# Designing a minibinder against a MerR family regulator

The target is a bacterial MerR family transcriptional regulator.

Target sequence: MANTHKGKPLFMISVVSEMLDIHPQTLRLYEREGLIVPSRTEGNTRLYSEEDIERLRTILSLTRDLGVNLAGVEVILSMRDKMEQMQRVMMEMMNYIQSHMAREAENAKTNSGSSLVRASKGDLVKAED

Starting binder sequence: MENFEPYLDDEESKEIYRKLIERAEKDPIFAFFLKEQFKVLKEYGINAESFKIAVYFIYFVLN

All structures here are computed rather than measured, so read every effect on binding as a prediction.

## Design 1

What does A54T do in the binder's third helix, where Ala54 only grazes the target's Gln87?

Result: The mutation is predicted to stabilize the complex greatly, and this becomes the working design. Thr54 brushes target Gln87 and Met91, while binder Val40 gains contact with target Arg88. The larger side chain may improve the fit, though such modest changes hardly explain the size of the gain.

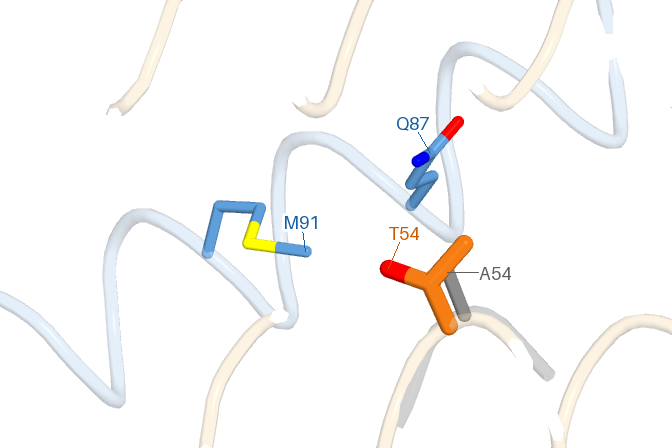
A54T near target Gln87 and Met91, with the old side chain gray, the new one orange and target residues blue. In every panel, a dashed line is a polar contact in that particular model; the text follows the consensus of the predictions, so the two can differ.

## Design 2

Binder Ile29 rests on target Ile76, while binder Tyr44 lies against target Arg88, Met91 and Glu92 and hydrogen-bonds to the last. How do I29L and Y44T, both in the second helix, fare?

Result: The calculation strongly disfavors the pair, which yields no reliable binding arrangement and is dropped. Threonine probably lacks tyrosine's reach, but either mutation could be responsible.

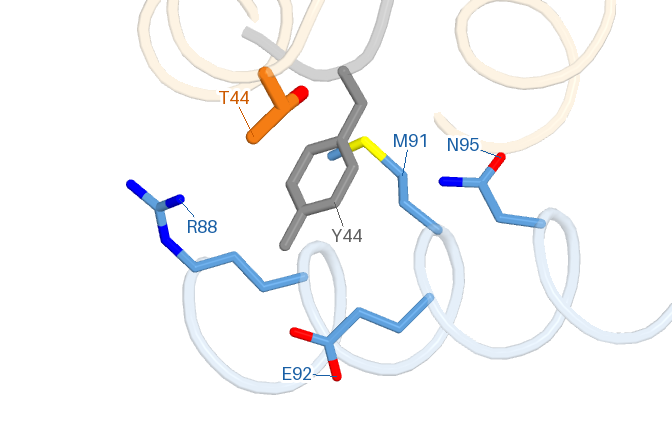
Y44T beside target Arg88, Met91, Glu92 and Asn95.

## Design 3

What if I53F puts a ring in the third helix, where binder Ile53 meets target Met90 and Met94?

Result: This design is inferior by the score, so isoleucine stays. Phe53 touches the same methionines, which suggests that a flat, bulky ring fits them less comfortably than an aliphatic chain.

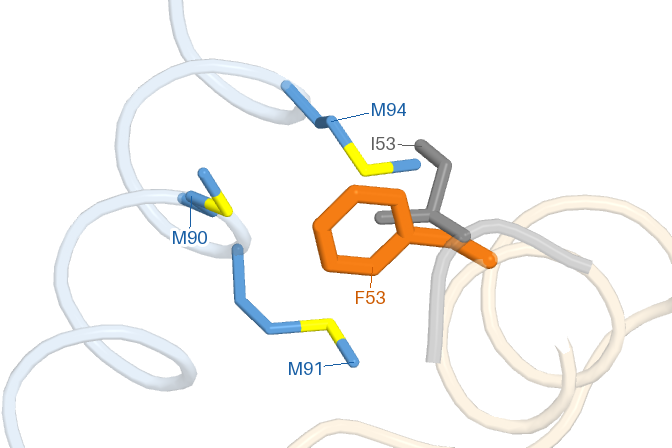
I53F with target Met90, Met91 and Met94.

## Design 4

Binder Thr54 skims target Gln87 and Met91, and binder Phe57 nestles among target Met83, Met86 and Met90. What follows from T54M with F57I?

Result: Together they are predicted to destabilize the complex severely, and neither is kept. The binder's placement becomes uncertain. Isoleucine may cover the methionines poorly, or the longer residue at 54 may crowd the interface.

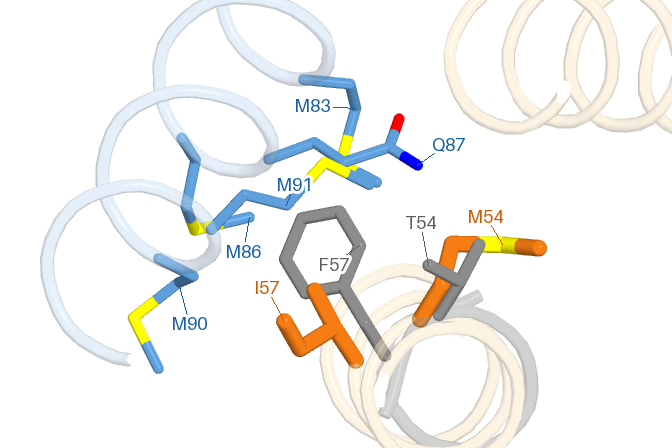
F57I and T54M among target Met83, Met86, Gln87, Met90 and Met91.

## Design 5

In the second helix, binder Gln37 contacts target Met83 and forms hydrogen bonds with target Gln87, including one involving backbone. Binder Leu41 just reaches target Gln87 and Met91. What is the effect of Q37F and L41F?

Result: The design is far inferior by the score and is set aside, with no dependable docking. A phenylalanine side chain cannot hydrogen-bond as glutamine does, though added bulk at either site could also matter.

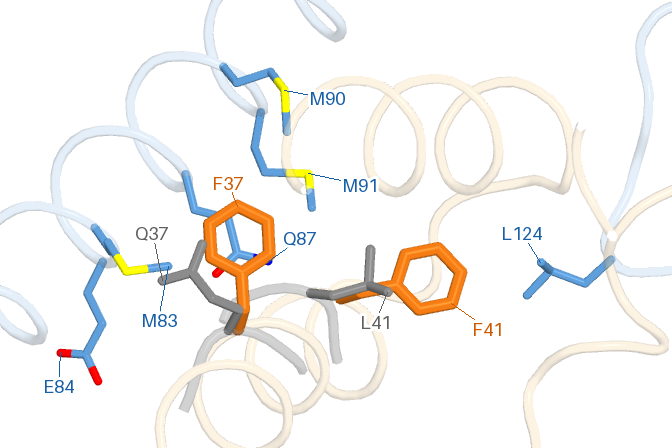
Q37F and L41F with nearby target residues, including Met83, Gln87 and Met91.

## Design 6

How do the smaller side chains of Y44H and I53V perform, given that binder Tyr44 spans target Arg88, Met91 and Glu92, and binder Ile53 meets target Met90 and Met94?

Result: Heavily disfavored by the calculation, the pair is discarded. No clear binding mode emerges, perhaps because one or both shorter residues fail to reach their partners.

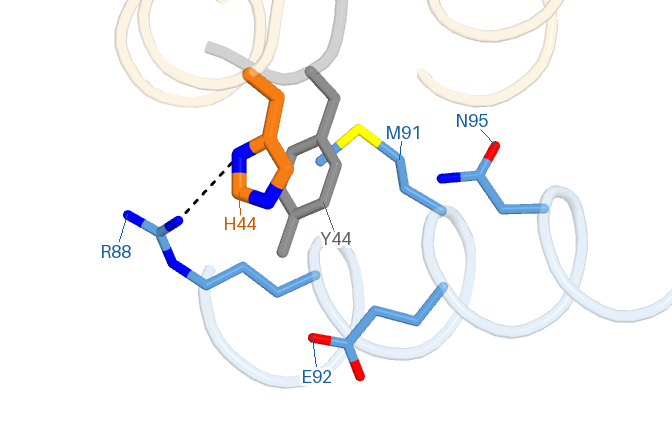
Y44H near target Arg88, Met91, Glu92 and Asn95.

## Design 7

Glu36, in the binder's second helix, lies against target Arg80 and forms a salt bridge with it. What does E36F do?

Result: A large destabilization of the complex is predicted, and Glu36 stays. The binder can no longer be placed reliably. Since this mutation stands alone, it suggests that Arg80 is better served by an opposite charge than by a nonpolar ring.

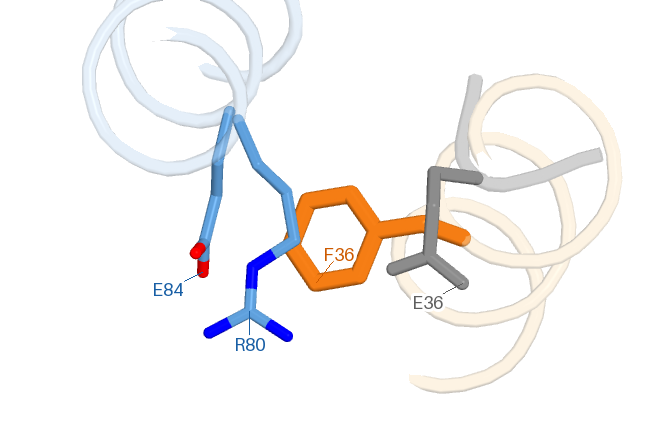
E36F beside target Arg80 and Glu84.

## Design 8

Along the binder's second helix, Ile29 touches target Ile76 and Val40 touches target Glu84, Gln87 and Arg88. What happens when I29V removes a carbon and V40I adds one?

Result: The calculation disfavors the combination, and the working design stands. Both new residues keep the same partners, so the contacts do not explain the decline.

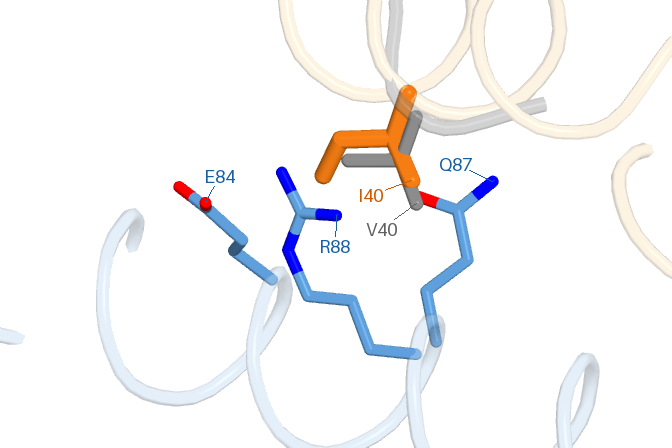
V40I with target Glu84, Gln87 and Arg88.

## Design 9

What if Y44E places an acid where binder Tyr44 contacts target Arg88 and Met91 and hydrogen-bonds to target Glu92?

Result: By the score it is far inferior, and tyrosine is retained. The model finds no convincing placement. Although glutamate could pair with Arg88, it probably sacrifices the ring's packing and may repel Glu92.

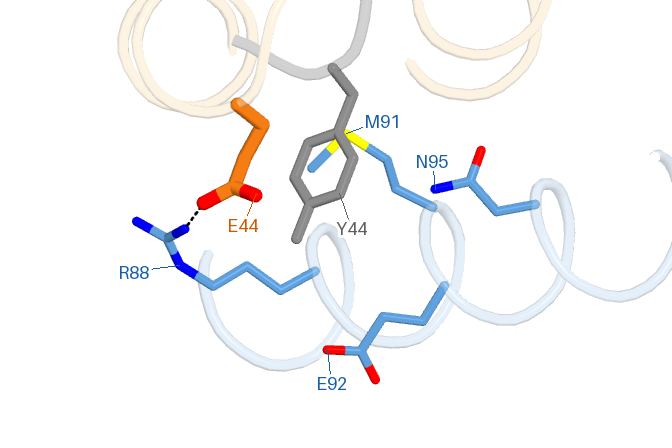
Y44E alongside target Arg88, Met91, Glu92 and Asn95.

## Design 10

Binder Leu41 lightly touches target Gln87 and Met91, while binder Phe57 covers target Met83, Met86 and Met90. How does adding one ring and removing another, with L41Y and F57I, turn out?

Result: The exchange is predicted to destabilize the complex sharply and is dropped. Docking is uncertain, as in design 4. That casts suspicion on their shared F57I, although neither design isolates it.

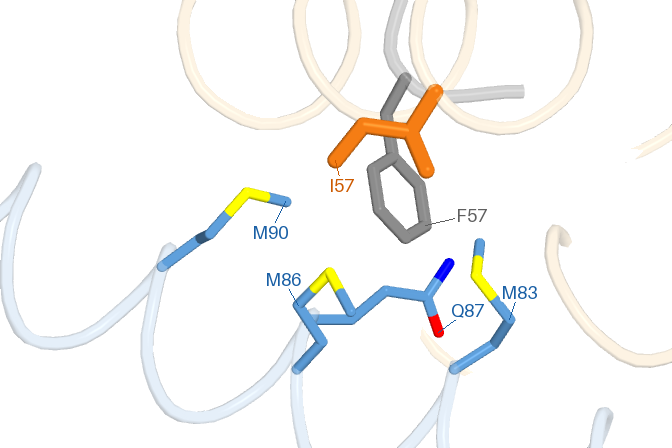
F57I among target Met83, Met86, Gln87 and Met90.

## Design 11

What comes of I29V with Q37M, where binder Ile29 meets target Ile76, and binder Gln37 touches target Met83 and hydrogen-bonds to target Gln87?

Result: The pair is strongly disfavored by the calculation and is not kept. It has no well-defined bound position. Design 8 still docks with I29V, so the likelier cause is methionine's inability to replace the glutamine amide.

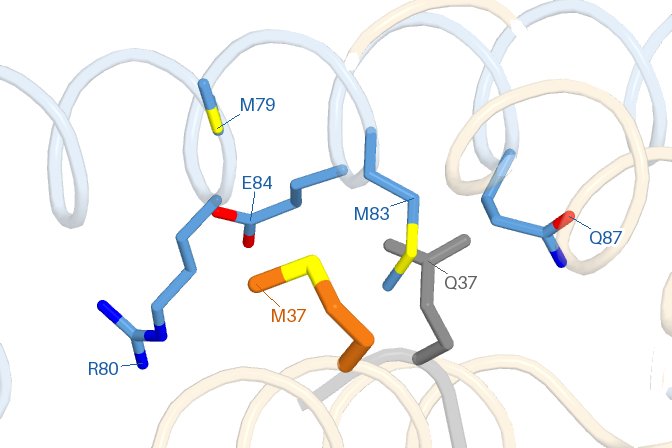
Q37M with surrounding target residues, including Met83 and Gln87.

## Design 12

Binder Ile46 sits in a loop without lasting target contact, and binder Ile53 leans on target Met90 and Met94. What do I46V and I53L bring?

Result: This design is superior by the score and becomes the working design. Val46 likewise makes no consistent contact, and Leu53 keeps both methionines. Leucine's branching may suit them better, but the loop mutation could also contribute.

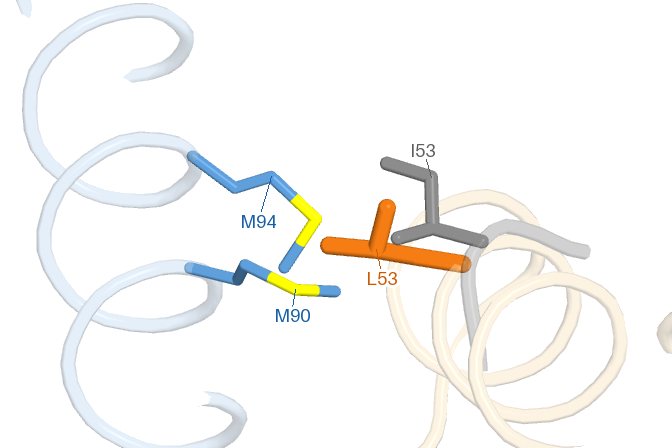
I53L against target Met90 and Met94.

## Design 13

Phe32, in the binder's second helix, lies on target Thr58, Leu62, Ile76 and Arg80. Glu49, in its third, grazes target Met94 and Gln98. How do F32Q and E49M fare?

Result: They are predicted to destabilize the complex greatly, leaving the working design unchanged. No trustworthy arrangement appears. Polar glutamine plausibly suits the largely hydrophobic patch poorly, though E49M may share responsibility.

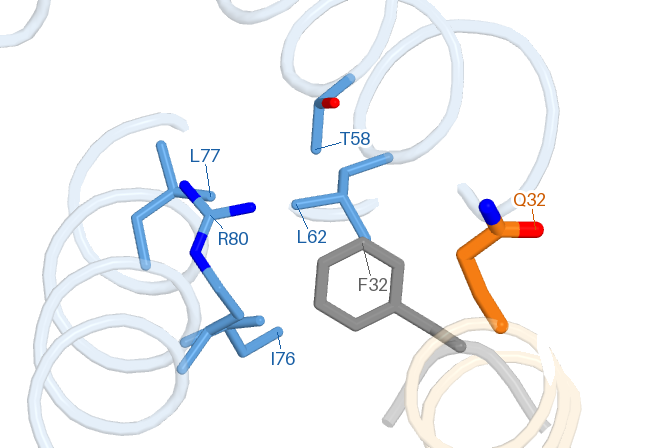
F32Q, overlaid on the earlier design's pose, with target Thr58, Leu62, Ile76, Leu77 and Arg80.

## Design 14

Neither Phe4, in a binder loop, nor Phe51, in its third helix, consistently touches the target. What is the effect of F4L and F51L?

Result: The calculation favors the pair, and both join the working design. Neither leucine gains a steady target partner, so contacts offer no explanation. An effect on the binder's own fold is possible.

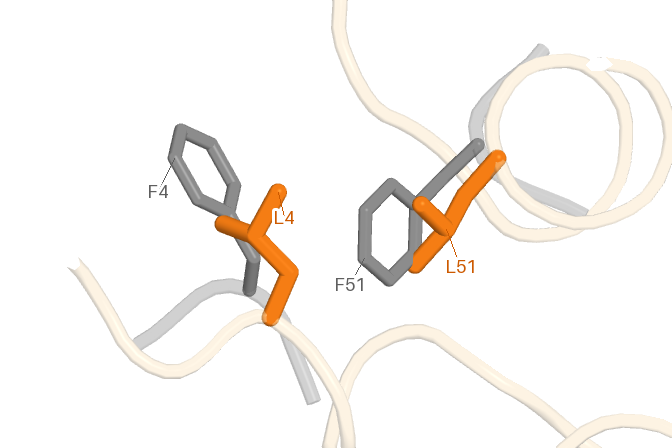
F4L and F51L, with no target residue near enough to draw.

## Design 15

Binder Val40 fits against target Glu84, Gln87 and Arg88, and Ser50, in the binder's third helix, against target Met91 and Met94. What happens with V40H and S50V?

Result: Far inferior by the score, this design is set aside. Its binding geometry is unresolved. Both mutations add bulk, and either site may lack the room.

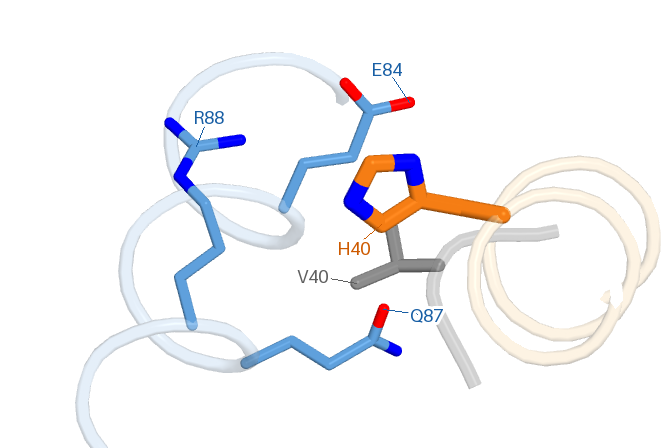
V40H near target Glu84, Gln87 and Arg88.

## Design 16

What do Y44R and F57Y do, where binder Tyr44 engages target Arg88, Met91 and Glu92, and binder Phe57 engages target Met83, Met86 and Met90?

Result: The calculation heavily disfavors them, and neither carries forward. The binder finds no settled position. Arginine may be repelled by Arg88, or the new hydroxyl may be costly to bury among methionines.

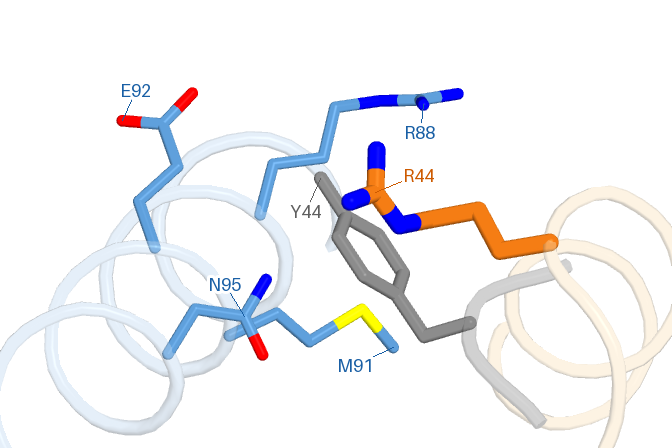
Y44R beside target Arg88, Met91, Glu92 and Asn95.

## Design 17

Binder Phe32 covers target Thr58, Leu62, Ile76 and Arg80, while binder Tyr44 touches target Arg88 and Met91 and hydrogen-bonds to Glu92. How does F32Q perform with Y44F?

Result: Severe destabilization of the complex is predicted, and both are dropped. Placement is unreliable, as in design 13, which also carries F32Q. The cost of losing only the tyrosine hydroxyl therefore remains unknown.

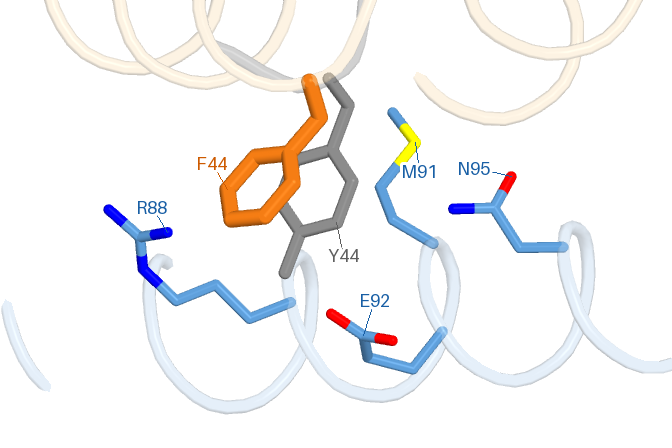
Y44F, overlaid on the earlier design's pose, with target Arg88, Met91, Glu92 and Asn95.

## Design 18

Binder Val40 meets target Glu84, Gln87 and Arg88, a turn away from where Tyr44 meets target Arg88, Met91 and Glu92. What follows from V40F and Y44Q?

Result: The design is much inferior by the score and is discarded. Phe40 keeps valine's partners, but Gln44 only brushes target Met91. Binder Gln37 loses its hydrogen bonds to target Gln87, which binder Thr54 now presses against. Binder Phe32 leaves target Arg80, and binder Glu36 approaches the like-charged target Glu84. The interface seems to shift, through either mutation or both.

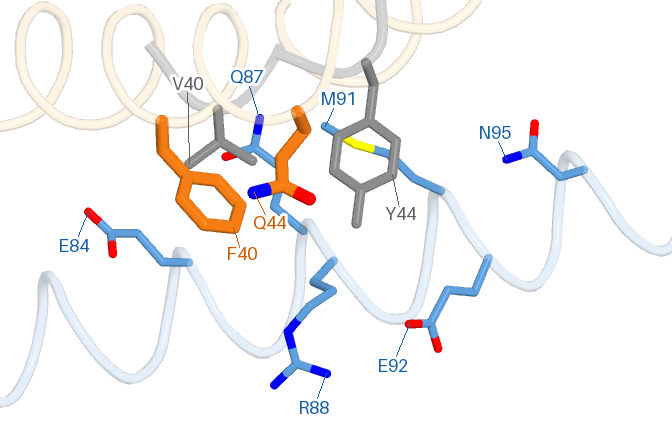
V40F and Y44Q with target Glu84, Gln87, Arg88, Met91, Glu92 and Asn95.

## Design 19

Glu43, in the binder's second helix, forms a salt bridge with target Arg88, and binder Val40 contacts target Glu84, Gln87 and Arg88. What do V40I and E43K do?

Result: The pair is strongly disfavored by the calculation, so the working design stands. Lys43 has no steady partner, Ile40 retains only Glu84 and Gln87, and binder Gln37 loses a hydrogen bond to Gln87. Charge reversal beside Arg88 is a likely cause, though V40I may contribute.

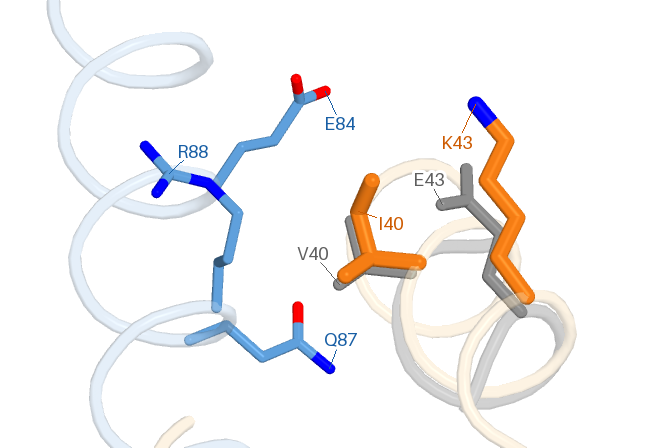
V40I and E43K near target Glu84, Gln87 and Arg88.

## What does this target want from a binder?

The best overall is design 14, which carries F4L, I46V, F51L, I53L and A54T. It is far superior to the start by the score, and its interface is modeled with confidence.

Final sequence: MENLEPYLDDEESKEIYRKLIERAEKDPIFAFFLKEQFKVLKEYGVNAESLKLTVYFIYFVLN

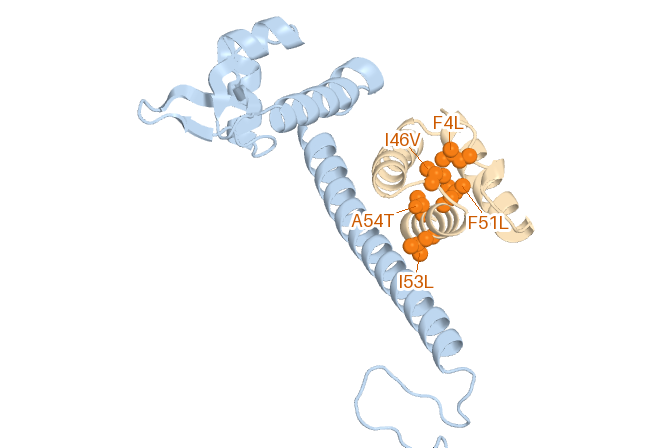
The final complex, with the target pale blue, the binder pale orange and side chains that differ from the start as orange spheres.

The predictions favor hydrophobic cover for the target's nonpolar surfaces. From the binder's second helix, Pro28 meets target Leu66, Ile29 and Phe32 gather around target Ile76, and Phe33 extends toward target Met79 and Met83. From the third, Leu53, Phe57, Val61 and Leu62 cover a stretch of target methionines from Met83 to Met94. Aromatic rings appear preferable at 32 and 57, and leucine at 53, though that evidence comes mostly from paired mutations.

They also favor matched polar partners: binder Glu36 and Glu43 for target Arg80 and Arg88, binder Tyr44 for target Glu92, and binder Gln37 and Thr54 for target Gln87, to which both hydrogen-bond in the final model. Compact residues appear to suit binder positions 40 and 50.

The clearest things to avoid, each tested alone, are phenylalanine at binder position 36 or 53 and glutamate at 44. Less directly, the predictions argue against replacing Gln37 or Tyr44, enlarging Val40, making position 32 polar or reversing the charge at 43.